Substitutions in a nanobody against RNA 2'-phosphotransferase

The target was RNA 2'-phosphotransferase from Paenibacillus: MDKKTELSLSKFISKVLRHEAKRFGLDQDEDNFVNLTQFIQVIRQEFTGSASIVDIQYLLTSSEKQGIKRFQIEGDKVRATYKHTWKKGKQLNDNFTNDEL

The starting binder was this nanobody, numbered sequentially along its chain: QVQLQESGGGLVQAGGSLRLSCAASGTIDDVVLQGWYRQAPGKERELVASILFFGNIYYADSVKGRFTISRDNAKNTVYLQMNSLKPEDTAVYYCAVHDVDVNPNPEPLEYWGQGTQVTVSS

Here is the predicted structure of the unmutated complex.
Amino acid sequence: MDKKTELSLSKFISKVLRHEAKRFGLDQDEDNFVNLTQFIQVIRQEFTGSASIVDIQYLLTSSEKQGIKRFQIEGDKVRATYKHTWKKGKQLNDNFTNDEL
Amino acid sequence: QVQLQESGGGLVQAGGSLRLSCAASGTIDDVVLQGWYRQAPGKERELVASILFFGNIYYADSVKGRFTISRDNAKNTVYLQMNSLKPEDTAVYYCAVHDVDVNPNPEPLEYWGQGTQVTVSS
């Protein structure tokens, strides 16, 4: 996958998870997680470029900003992170930060 | 198209070990996740361990250090090695394969086994 497509895919993943999960029929739980498989299906259906399952999973596990993972996969669910979600012991409960990664 | 058959459950004393197997028949394409779930009486089904397509592994906190998931692609089989079993591990264990369809408007595809009972006596 070339760098231009990777950047576009990364931005689209982030937009869906951070801002538009409901628009795409993804139900967020109380900790902002959505179902991983449903999310990957949405990205493959809706991304305007070519994105394989491999590419999507790679970005979900490897994408970082300032040394911080931008996304969190936990078992069969996934969410976007924010700068405050990992700095303190209760960061997973901080639902109101706007510091996107 | 895909059928999953669990085996290896049973009755075991606390502190014992069991190895669960999940054999898949048919073709598994576009896999997102292969995993083991369990459901204890009166509780919701929970993910115990999973392996993503590229091999990233997850364990629930309650089983970390005691359970090991592995995959043998040549046999189309996923295993769950369960050591140091506790009465709290008593449940029906299900294997699952989650994949996606490349068609424009499908629901995600999930394949489930019939379940295997694990009972841990004190």

Every structure and every effect on binding described here came from a prediction model, not from laboratory measurement.

1. The binder with Phe53 to Leu and Tyr58 to Glu was predicted to bind far less tightly than the starting design. In the binder's CDR2 loop, Phe53 had rested on target Val54, and Tyr58 on target Glu74 and Gly75. The variant could not be placed with confidence. Repulsion between the new glutamate and target Glu74 was a plausible cause, though losing either ring might have mattered.

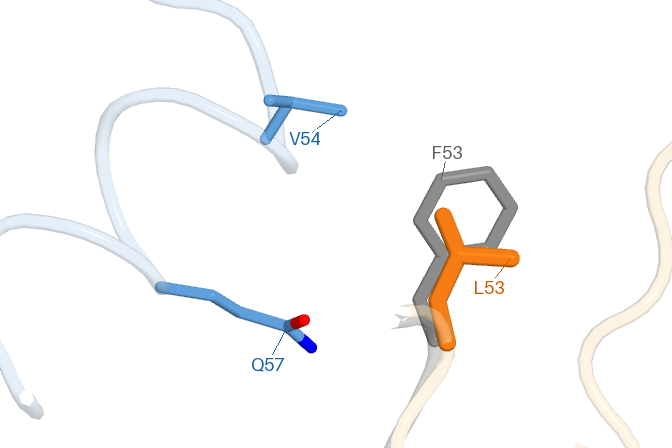
Phe53 to Leu, laid onto the earlier pose, with the old side chain gray, the new one orange, and target Val54 and Gln57 blue. Dashes in these pictures mark polar contacts in a single prediction; the description keeps to bonds found in a majority of the models.

2. Tyr58 to Asp with Pro108 to Glu amounted to a large downgrade in predicted binding. Binder Pro108, in CDR3, had made no lasting contact, and the variant found no reliable position. Suspicion fell more on binder position 58, where an acid again replaced a ring beside target Glu74, but neither substitution was tested alone.

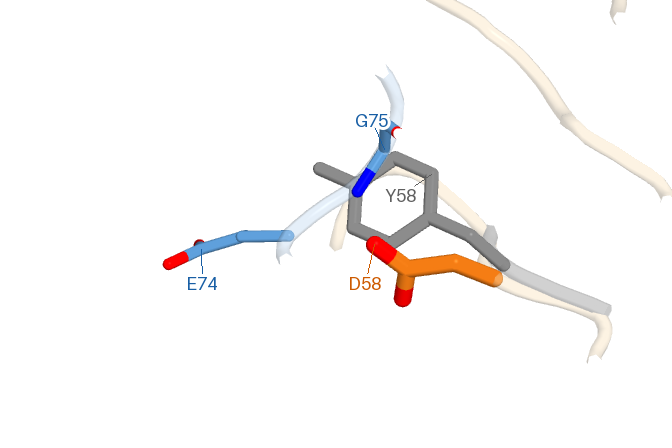
Tyr58 to Asp, laid onto the earlier pose, beside target Glu74 and Gly75.

3. The Asp30 to Glu variant, modelled with the target, seemed no different as a binder, so the starting design stayed. In CDR1, Asp30 had formed a salt bridge with target Arg44 and leaned on target Ile53. The longer glutamate kept only the Ile53 contact, which suggested that the salt bridge contributed little.

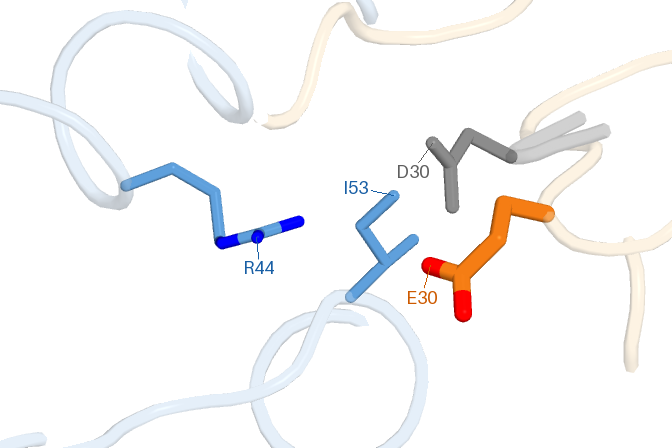
Asp30 to Glu, with target Arg44 and Ile53.

4. In the computational screen, Tyr58 to Trp with Asn105 to Ile was predicted to leave binding about unchanged, and neither was kept. Tryptophan lay against target Glu74 and Gly75 as tyrosine had, adding a hydrogen bond to Glu74. Binder position 105, in CDR3, had no steady contact before or after. Another aromatic ring apparently served at position 58.

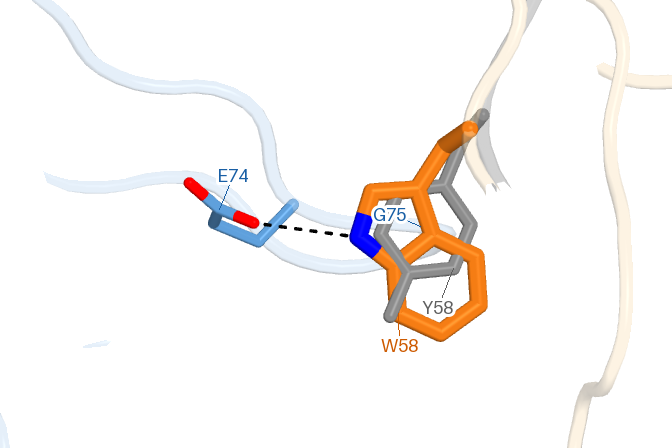
Tyr58 to Trp, with target Glu74 and Gly75.

5. With Asp101 to His and Pro106 to Tyr on the binder, predicted affinity increased, and this became the best design so far. Both lay in CDR3. Position 101 kept its backbone hydrogen bond to target Gln41. Where proline had made no steady contact, Tyr106 settled against target Phe24, Gln38, Val42, Gln45 and Glu46, with a hydrogen bond to Glu46 and a backbone hydrogen bond to Gln38. A ring with a polar tip plausibly suited this partly greasy, partly polar helical surface. However, contacts also shifted at binder Val32, Tyr37 and Val100, and this trial could not divide the credit.

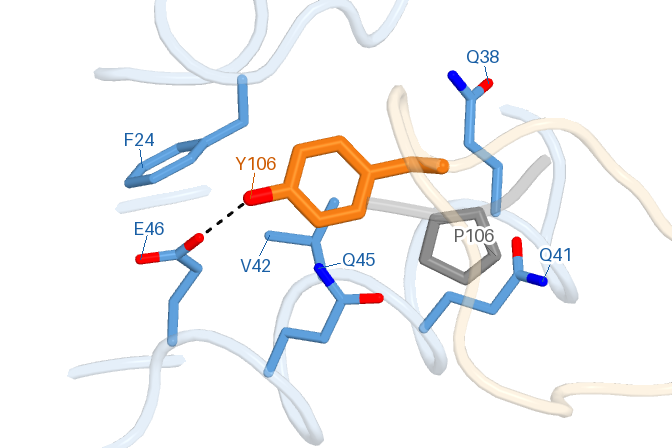
Pro106 to Tyr, with the old binder laid onto the new pose, among target Phe24, Gln38, Val42, Gln45 and Glu46.

6. The variant carrying His98 to Asp and Val102 to Phe was expected to bind far less tightly than the best design so far. In CDR3, His98 had touched and hydrogen bonded to target Thr37, while Val102 had rested on target Gln45. No trustworthy pose emerged. Aspartate might have been too short to replace histidine, or phenylalanine too bulky to replace valine.

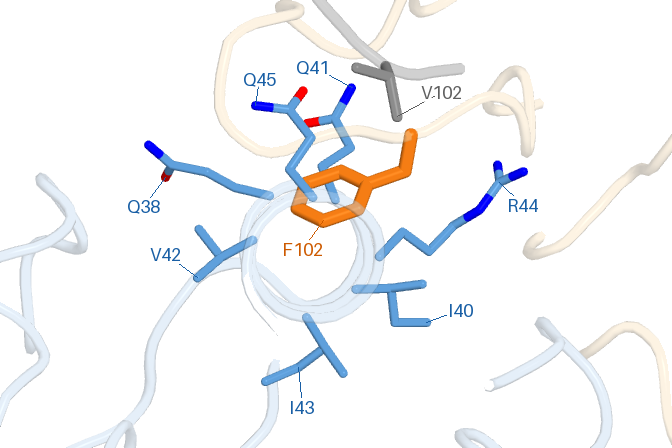
Val102 to Phe, laid onto the earlier pose, near target Gln41, Arg44 and Gln45.

7. Asp30 to Asn with Leu33 to Asp was a steep downgrade in computed binding, and the complex became uncertain. These CDR1 substitutions removed the charge paired with target Arg44 and put an acid where leucine had lain against target Asp76. Since the salt bridge had seemed dispensable in trial 3, repulsion from Asp76 was the likelier explanation.

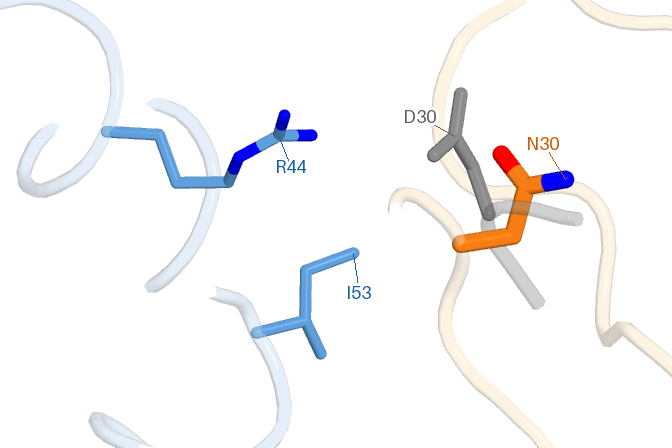
Asp30 to Asn, with target Arg44 and Ile53.

8. Modelled in complex, the variant with Leu33 to Tyr and Tyr58 to Leu appeared a much weaker binder. It had no dependable pose from which to read contacts. Neither substitution added charge, so shape was a reasonable suspect: tyrosine might have crowded target Asp76, or leucine might have covered target Glu74 and Gly75 less well than a flat ring.

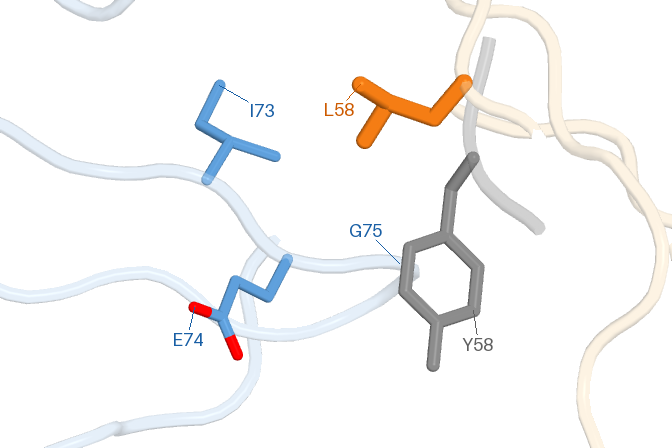
Tyr58 to Leu, with target Ile73, Glu74 and Gly75.

9. In the screen, Tyr58 to Lys was predicted to weaken binding greatly. A positive charge might have been expected to suit target Glu74, yet this substitution alone left the binder without a convincing placement. Alongside the glutamate, aspartate, leucine and tryptophan variants, it suggested that the target's Glu74 and Gly75 favored an aromatic face. Glycine, having no side chain, leaves backbone exposed for a ring to cover.

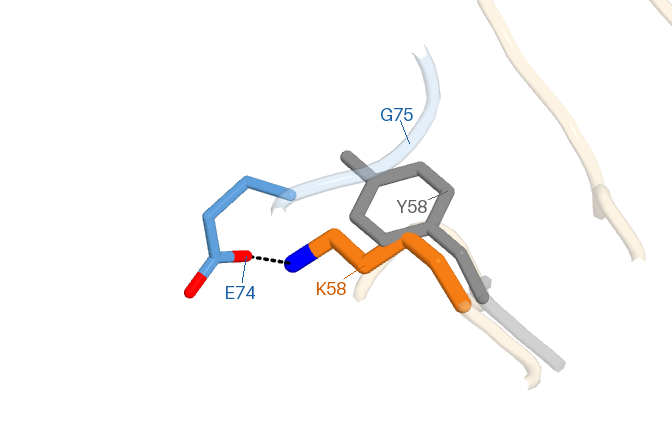
Tyr58 to Lys, with target Glu74 and Gly75.

10. With Asn103 to Leu on the binder, computed affinity roughly matched the best design so far, which was retained. This CDR3 position made a backbone hydrogen bond to target Gln45 with either residue, probably explaining why the side chain mattered little. Contacts elsewhere came and went without a clear net effect.

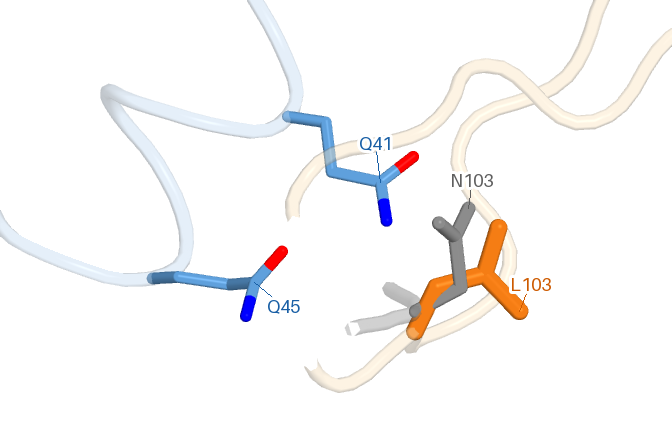
Asn103 to Leu, with target Gln41 and Gln45.

11. The binder with Asp30 to Glu and Phe53 to Tyr was predicted to bind far more tightly, and both substitutions were carried forward. Glu30 again gave up the salt bridge to target Arg44 while staying on target Ile53. Phe53 had by now only grazed target Gln57, whereas Tyr53 sat against target Val54. Binder Val32 regained target Leu36 and Thr37, and binder Pro108 reached Thr37, although binder Val100 lost its hold on Thr37 and Arg44. The neutral result of trial 3 pointed toward Tyr53 or the combination, but it came from an earlier design, and the contacts did not fully explain so large a gain.

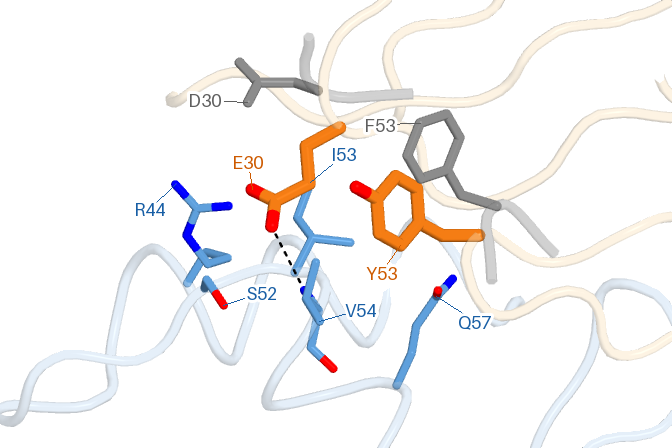
Asp30 to Glu and Phe53 to Tyr, with the old binder laid onto the new pose, near target Arg44, Ile53, Val54 and Gln57.

12. Val100 to Thr with Pro108 to Asn counted as a downgrade in predicted binding. Val100 had nestled against target Ile40, Gln41 and Ile53; threonine lost Ile53 and hydrogen bonded to target Arg44. Asn108 lost proline's contacts with target Thr37 and Gln38. Binder Leu109 came into contact, but binder Val102 and Asn103 let go of target Gln45. The new interactions apparently did not repay the lost packing.

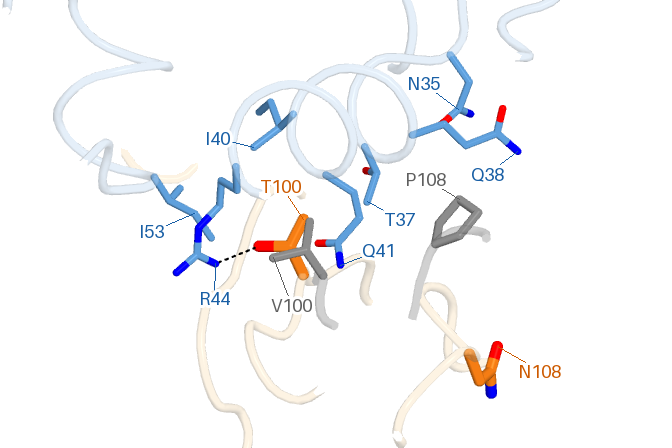
Val100 to Thr and Pro108 to Asn, with target Thr37, Gln38, Ile40, Gln41, Arg44 and Ile53.

13. The variant with Glu30 to Asn and His98 to Asp looked, when modelled, like a far weaker binder. The original residues had rested on target Ile53 and Thr37 respectively, and the new complex was too uncertain to interpret. Each substitution had already appeared in an unfavorable pair, so neither could be blamed alone.

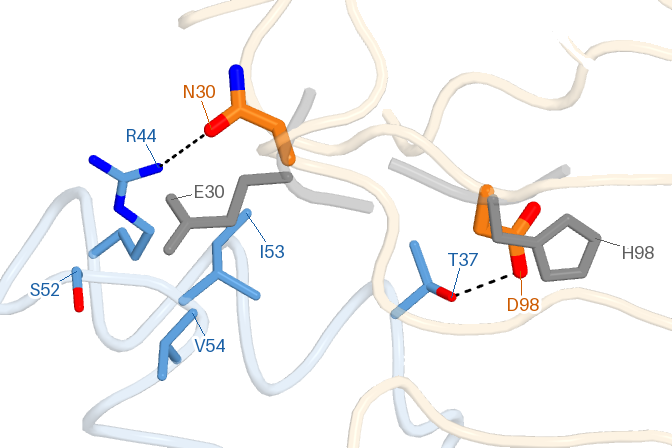
His98 to Asp and Glu30 to Asn, with target Thr37, Arg44 and Ile53.

14. The screen predicted that Tyr106 to Gly with Pro108 to Asp would weaken binding severely. Tyr106 had covered target Phe24, Val42, Gln45 and Glu46, and Pro108 had met target Thr37 and Gln38. Neither replacement held a steady contact, and binder Val102 and Asn103 also left Gln45. Much of CDR3 seemed to have loosened, despite new contacts from binder Leu109.

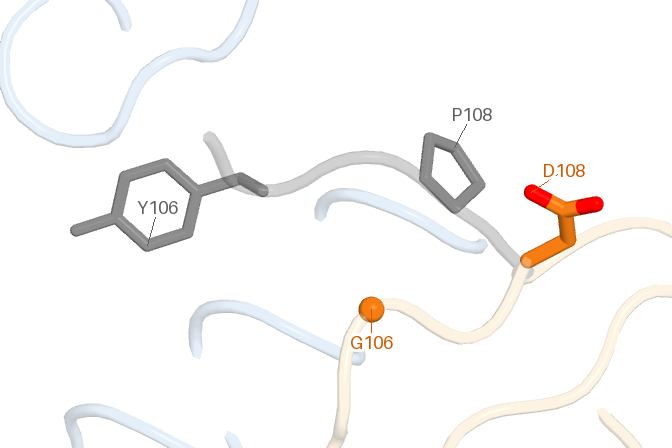
Tyr106 to Gly and Pro108 to Asp, with the old binder laid onto the new pose and no target residue close enough to draw.

15. With Leu33 to Val and Val100 to Ile on the binder, predicted affinity decreased relative to the best design so far. Position 33 still touched target Asp76, and position 100 still met target Ile40, Gln41 and Ile53, so their own contacts did not explain the decline. Binder Val32, however, lost its backbone hydrogen bond to target Gln57, perhaps because small changes in size disturbed a close fit.

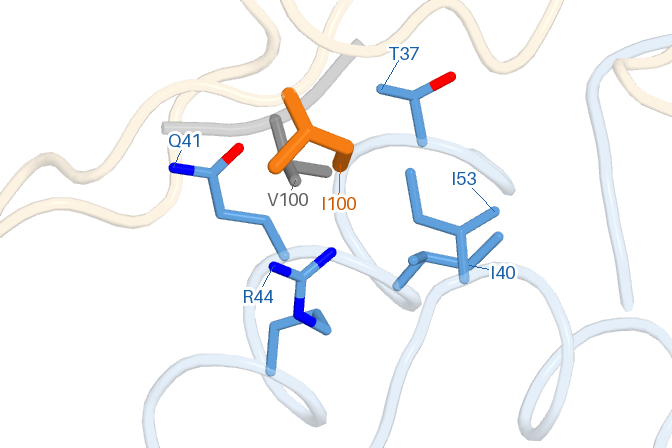
Val100 to Ile, with target Thr37, Ile40, Gln41, Arg44 and Ile53.

16. The binder carrying Val31 to Leu and Val100 to Gln was computed to bind far less tightly. Position 31, in CDR1, merely brushed the target before and after. Gln100 kept valine's packing partners and added hydrogen bonds to target Arg44 and the backbone of target Thr37. But the pose shifted, and binder residues 101 to 103 lost their contacts with target Gln41 and Gln45. The longer side chain may have gained its bonds at its neighbors' expense.

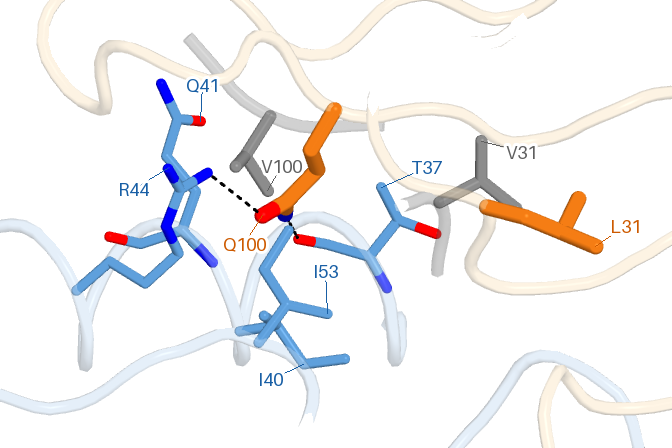
Val100 to Gln and Val31 to Leu, with target Thr37, Ile40, Gln41, Arg44 and Ile53.

17. Tyr106 to Gly by itself was a downgrade in modelled binding. The ring's packing and the hydrogen bond to target Glu46 disappeared, and binder Val102 and Asn103 again released target Gln45. This supported a role for Tyr106 in anchoring the loop, although glycine's flexibility could also have contributed. The loss was smaller than in trial 14, implying that Pro108 to Asp had done additional harm there.

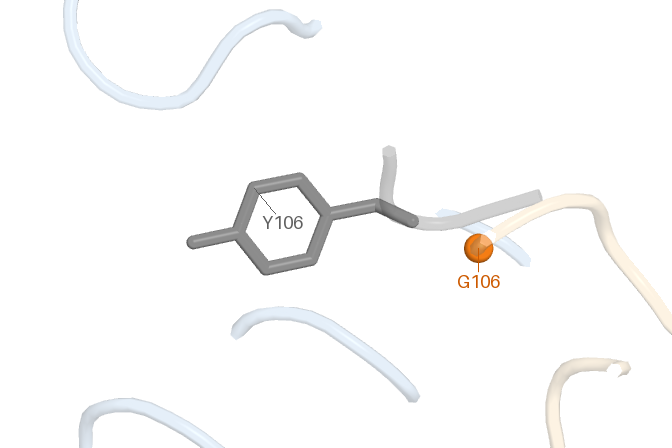
Tyr106 to Gly, with the old binder laid onto the new pose and no target residue near enough to draw.

18. The Phe54 to Leu variant, modelled with the target, seemed a stronger binder and was kept. In CDR2, Phe54 had leaned on target Val54. Leucine instead lay against target Gln57 and Tyr58 and made a backbone hydrogen bond to Gln57. The smaller hydrophobic side chain possibly let the loop settle closer to that helix.

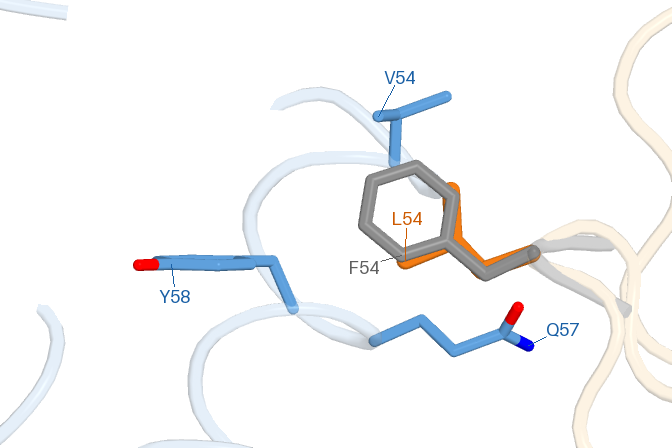
Phe54 to Leu, with target Val54, Gln57 and Tyr58.

The best design overall came from trial 18 and was predicted to bind far better than the start. It carried Asp30 to Glu, Phe53 to Tyr, Phe54 to Leu, Asp101 to His and Pro106 to Tyr, and its interface was modelled with confidence.

Its sequence was: QVQLQESGGGLVQAGGSLRLSCAASGTIDEVVLQGWYRQAPGKERELVASILYLGNIYYADSVKGRFTISRDNAKNTVYLQMNSLKPEDTAVYYCAVHDVHVNPNYEPLEYWGQGTQVTVSS

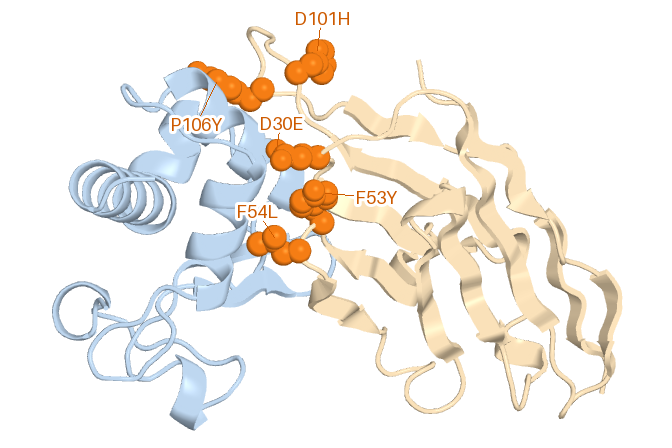
The whole final complex, with the target pale blue, the binder pale orange, and side chains that differ from the start as orange spheres.

Against this target, the predictions favored close packing over extra side-chain hydrogen bonds or charge pairing. Along the target's Ile73 to Asp76, they favored an aromatic ring at binder position 58, tyrosine or tryptophan, and leucine at 33, supported by binder Tyr37, Leu47 and Leu52. On the target helix bearing Val54, Gln57 and Tyr58, they favored binder tyrosine at 53, introduced together with glutamate at 30, and leucine at 54. Binder Val32 linked that helix to target Leu36, Thr37 and Ile40, though it was never varied.

In CDR3, the predictions favored tyrosine at 106, spanning target Phe24, Val42, Gln45 and Glu46, and a compact valine at 100 against target Ile40 and Ile53. Binder His98, Val102 and Pro108 added packing, while positions 101 and 103 bonded through the backbone and tolerated new side chains.

The clearest things to avoid, by these predictions, were lysine at binder position 58 and glycine at 106. Tested only in pairs, and therefore less certain, were the warnings against other nonaromatic residues at 58, acids at 33, 98 or 108, and larger or more polar residues at 100.